Side-chain changes in a minibinder against an HTH arsR-type protein

The target was an HTH arsR-type domain-containing protein from unclassified Theionarchaea.

Target sequence: MEESVTKELGNLFSSKSKLSNPVRLGIMILLKRKNKMIFSEIQKVLGLTSGNLNSHLTHLERCGYISVRKVLVSEGPRTIVEITPEGEEELKSYLSRLKVGLLYKES

Starting binder: SAEDKYKRLLKILKGLSPENRVQLLLVLKAIFLDEAEEHGSSDSEESKEAVEFLERLIKKVKKMDPKEDSEQMKVAINLYKFFIDEIKANQ

All structures and binding outcomes described here are predictions, with no measured affinities behind them.

Step 1. With R8H, Q23R and Q72H, the design was expected to bind about as well as the starting binder, which remained the running best. H8 gave up salt bridges to target E2 and E106, while H72 still met target P22. R23 stayed against target F13 and P22, exchanging hydrogen bonds to Y94 and the L19 backbone for one to the S20 backbone. The original polar contacts appeared replaceable.

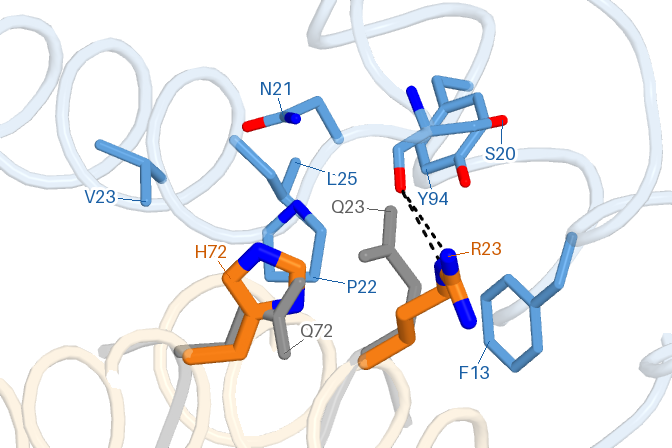
Q23R and Q72H near target F13, S20, P22 and Y94, with old side chains gray, new ones orange and target residues blue. Dashes in these pictures mark polar contacts in a single prediction; the discussion ignores those that don't recur across predictions.

Step 2. K5N and E35H left predicted binding essentially unchanged and were not kept. Binder K5 had only grazed target E106, and H35 lost the salt bridge to target K99, suggesting that neither contact contributed much.

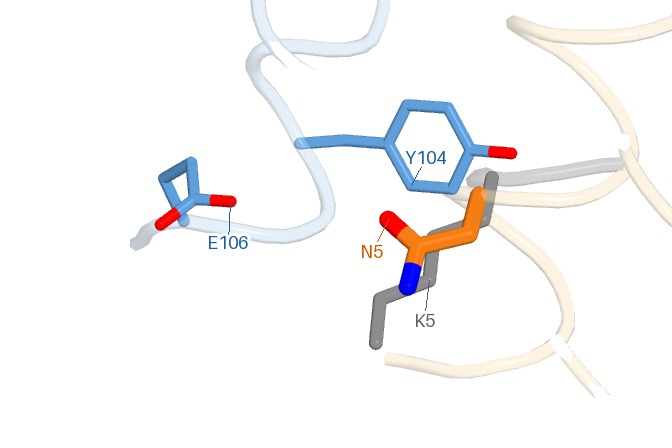
K5N beside target Y104 and E106.

Step 3. E35D with E86Q also made little predicted difference and was dropped. The shorter D35 scarcely reached target K99, and neutral Q86 lost the salt bridges to target R33 and K34. Such pairs may add little when water competes for the charges.

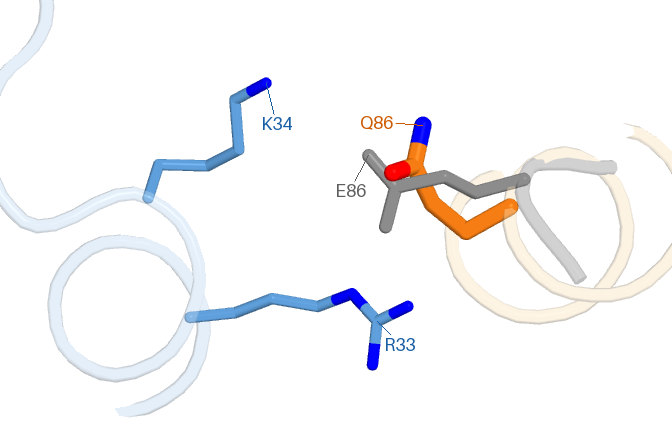
E86Q beside target R33 and K34.

Step 4. The design carrying L24F, L26K and A30S was expected to be a much weaker binder and was discarded. F24 added contact with target L102, but K26 lost target L25 and I29, and S30 lost target L95. Polar groups probably suited this hydrophobic patch poorly, despite a hydrogen bond from K26 to the target's P22 backbone.

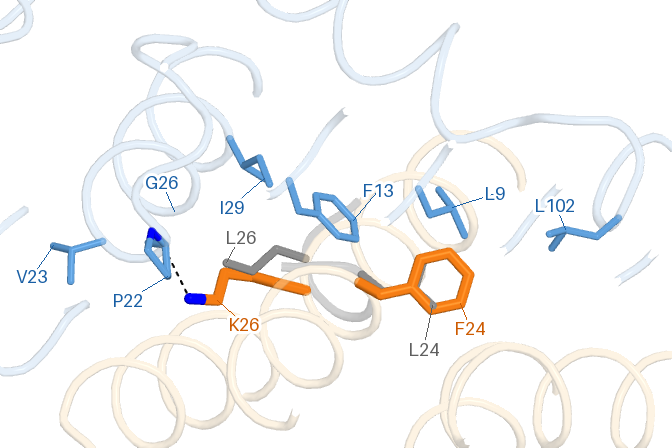
L26K and L24F among target L9, F13, P22, I29 and L102.

Step 5. N20Q and L79K gave a weaker predicted binder, which was set aside. Q20 still lay against target F13. Binder L79 had nestled among target G26, I29, L30 and L46, whereas K79 made no lasting contact, plausibly because that nonpolar surface offered its charge no partner.

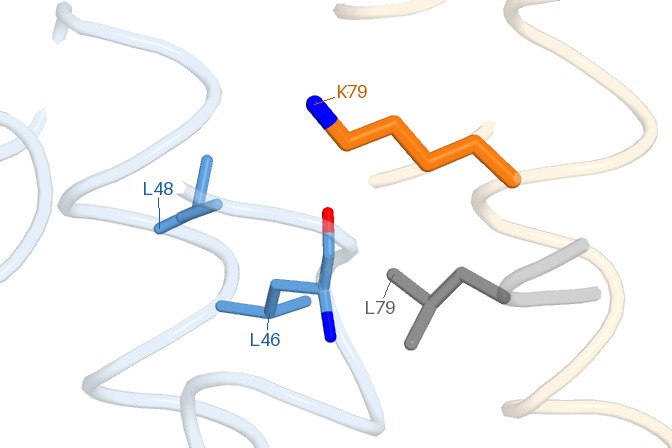
L79K near target L46 and L48, with the old binder laid onto the new pose.

Step 6. With Q23L and Y80F, the design was expected to be a stronger binder and became the running best. L23 gave up the glutamine's hydrogen bonds but retained target F13, S20, P22 and L25 and added N21. Leucine's fit to this largely nonpolar site was a likely reason, although F80, away from the target, could have acted within the binder.

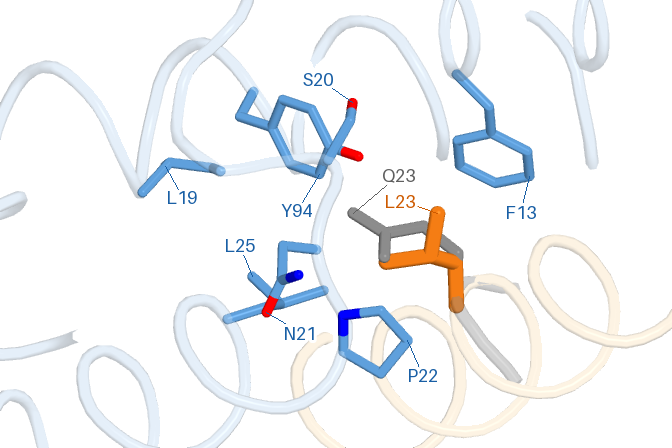
Q23L among target F13, L19, S20, N21, P22, L25 and Y94.

Step 7. A weaker binder was predicted for K11N, I12F and E71Q, and none was retained. N11 lost target E2, and the bulkier F12 moved from target E2 and V5 to T6 and L9. Q71 kept target L48 but lost the hydrogen bond to N52. Any of these could have been responsible.

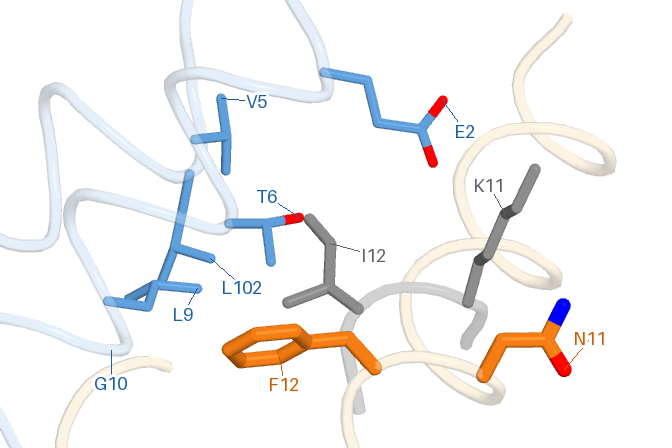
I12F and K11N near target E2, V5, T6 and L9.

Step 8. N20D, L26V and E86D together were expected to make a much weaker binder and were not adopted. D20 still met target F13, and D86 paired with target R33 but no longer K34. The shorter V26 held target L25 while losing P22 and I29. The interface thinned, but no single loss could be blamed.

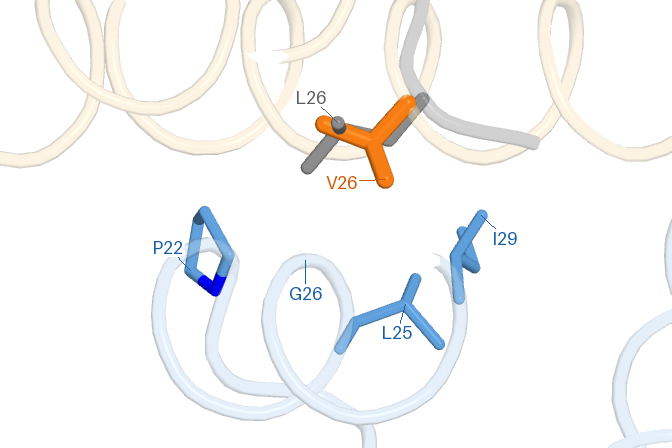
L26V facing target P22, L25, G26 and I29.

Step 9. Predicted binding also fell sharply with V22Q, L26V and K74R, so the running best stood. V26 again reached only target L25, and R74 lost the lysine's hydrogen bond to the target's G47 backbone. Q22 merely brushed target P22, whose nonpolar ring was probably a poor neighbour for an amide.

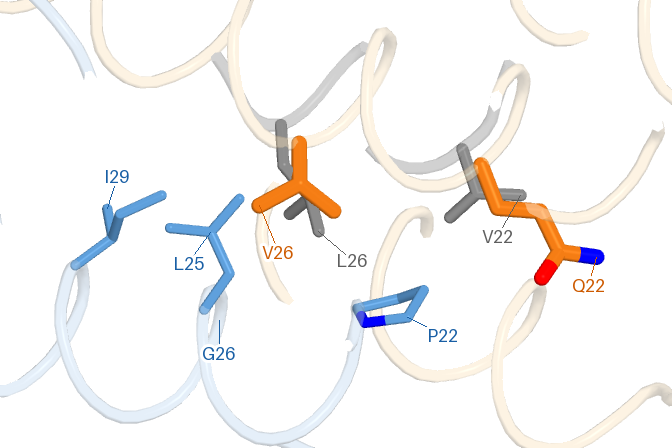
L26V and V22Q near target P22, L25, G26 and I29.

Step 10. The V22I, F83L and E86D variant was expected to match the running best roughly and did not replace it. Each change conserved chemistry and contacts: I22 met target P22, L83 lay along target R33, and D86 paired with target R33 and K34.

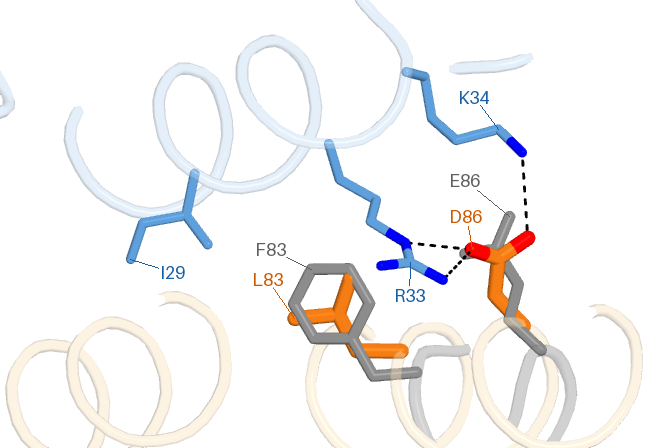
E86D and F83L beside target I29, R33 and K34.

Step 11. N78F with L79I was expected to be a much weaker binder and was rejected. The complex could not be modelled reliably, so the new contacts were unknown. Phenylalanine could not have repeated N78's hydrogen bond to the target's L46 backbone, and isoleucine, branched nearer the main chain, may have fitted less well than L79 between target I29, L30 and L46.

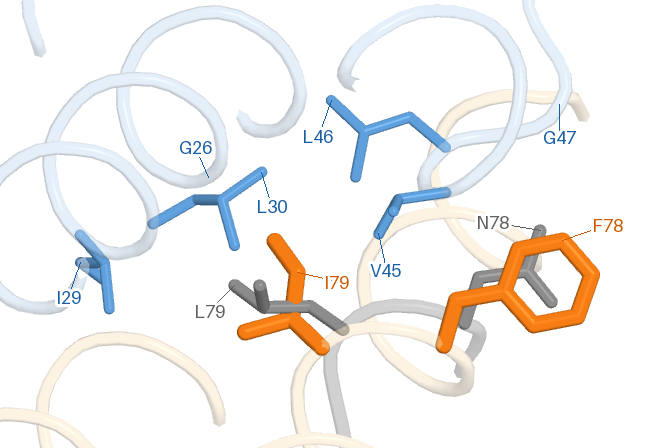
L79I and N78F near target I29, L30, V45 and L46.

Step 12. N20D, V51T and Q72S yielded a stronger predicted binder, and all were carried into the new running best. D20 and S72 retained their predecessors' contacts with target F13 and P22, respectively, and T51 lay outside the interface. Binder F83 gained target L30 while binder L79 lost target G26. These small shifts did not clearly explain the gain.

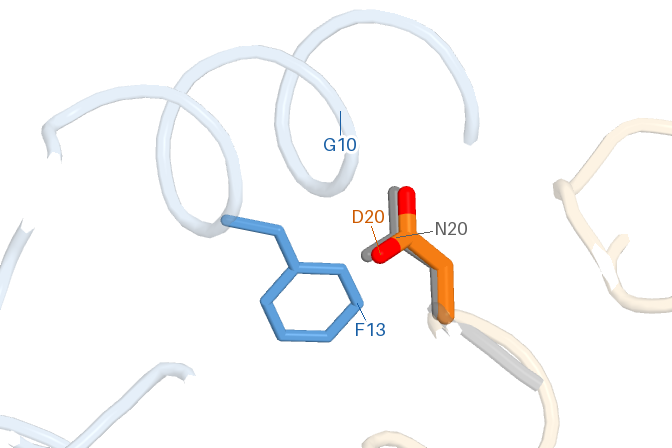
N20D beside target G10 and F13.

Step 13. After D4W, V22L and A30Q, a much weaker binder was expected, and the changes were abandoned. W4 stayed clear of the target, L22 still met target P22, and Q30 still met target I29 and L95. Binder L26 lost target I29, however, so the larger glutamine may have crowded a site suited to alanine.

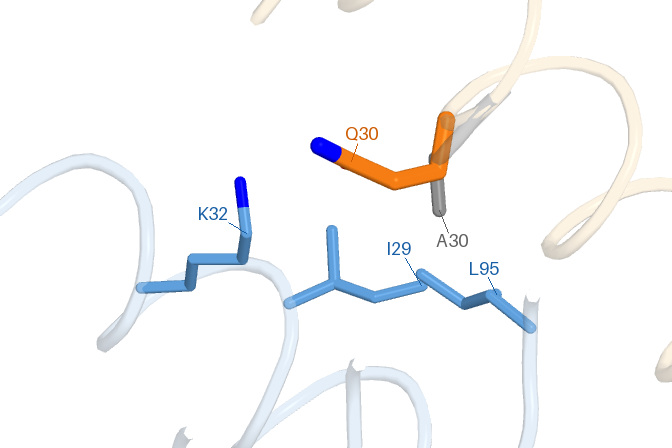
A30Q among target I29, K32 and L95.

Step 14. L26V, K74R and E86D were expected to leave binding about the same and were not kept. V26 again lost target P22 and I29, but binder V27 shifted from target L95 to L25, and binder I31 picked up L95. R74 made no lasting contact, while D86 paired with target R33 and K34. Repacking may have compensated, although the contacts did not fully explain the contrast with step 8, whose changes were all present here.

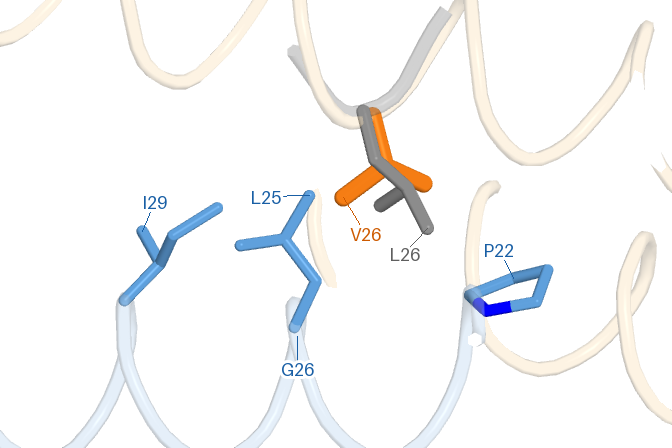
L26V near target P22, L25, G26 and I29.

Step 15. The combination of R8E, E37R and V75A was expected to be a much weaker binder and was discarded. No trustworthy arrangement of the complex emerged. The charge reversals might have turned attraction into repulsion, at target E2 for E8 and at target K32 and R33 for R37. Alanine would also have filled less of V75's space among target V23, L46 and L48.

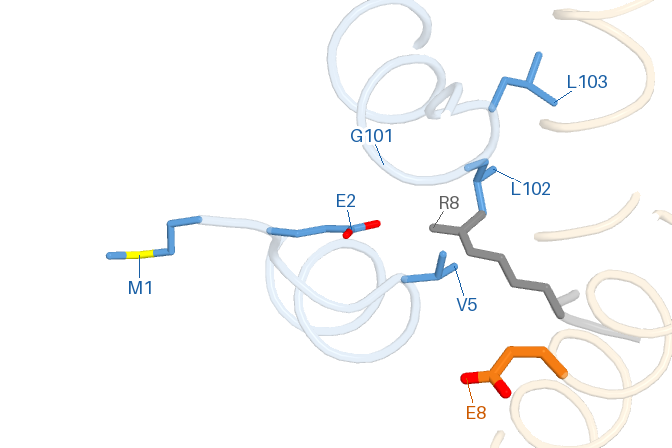
R8E near target M1, E2, V5 and L102.

Step 16. V22Q and K74R produced a much weaker predicted binder, leaving the running best in place. Q22 lost target P22, while R74, like the lysine, only skimmed the target near G47. Since K74R had been tolerated in step 14, V22Q was the likelier cause.

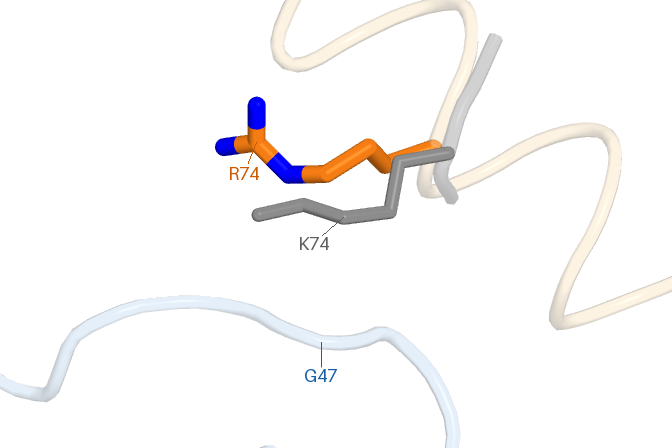
K74R beside target G47.

Step 17. With V22Q and I87A, the design was again expected to be a much weaker binder and was not kept. Binder position 87 lay outside the interface before and after, whereas Q22 once more lost target P22. Every design containing V22Q fared badly, suggesting a need for a nonpolar side chain there, although the change was never tested alone.

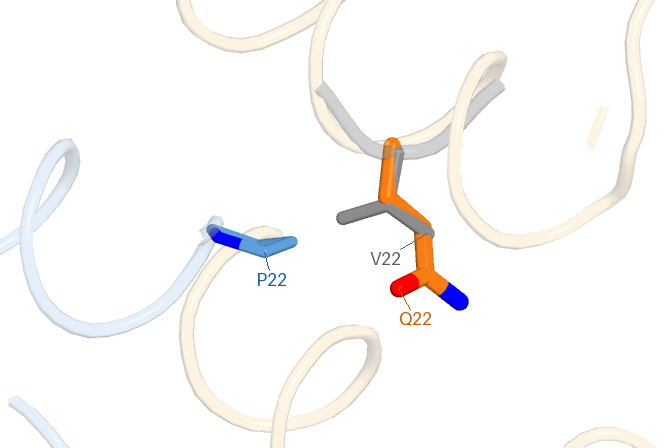
V22Q beside target P22.

The best design overall came from step 12 and carried N20D, Q23L, V51T, Q72S and Y80F. It was expected to be a stronger binder than the starting design, and its interface was modelled with confidence.

Final binder: SAEDKYKRLLKILKGLSPEDRVLLLLVLKAIFLDEAEEHGSSDSEESKEATEFLERLIKKVKKMDPKEDSESMKVAINLFKFFIDEIKANQ

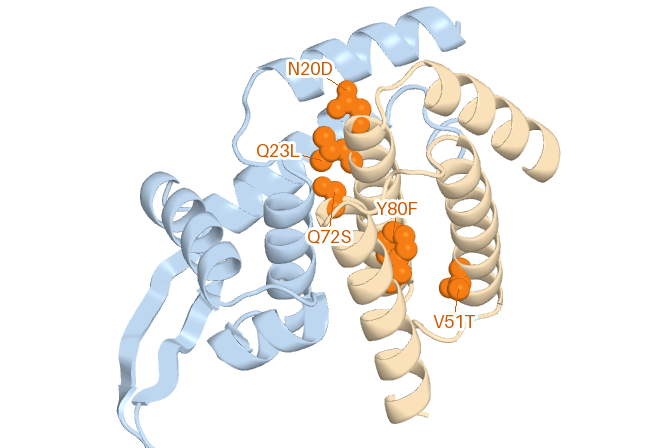
The final complex, with the target pale blue, the binder pale orange and the side chains that differ from the start as orange spheres.

The predictions favored a nonpolar core built from the binder's second and fourth helices, though the evidence came from combined changes. On the second helix, they favored valine or isoleucine at 22 against target P22, leucine at 23 among target F13, P22 and L25, and a small alanine at 30 against target I29 and L95. Leucine at 26 covered target P22, L25 and I29, and valine was tolerated there in only one setting. On the fourth helix, the best design retained V75 and L79 around target L46, N78 bonded to that residue's backbone, and F82 and F83 against target L30.

The edges were more permissive, accepting the loss of salt bridges from binder positions 8, 35 and 86, and the best design had aspartate at 20 and serine at 72. The predictions argued against glutamine at binder position 22, lysine at 26 or 79, and polar or larger side chains at 30. More tentatively, they disfavored an aromatic residue at 78, isoleucine at 79, alanine at 75 and reversed charges at 8 and 37.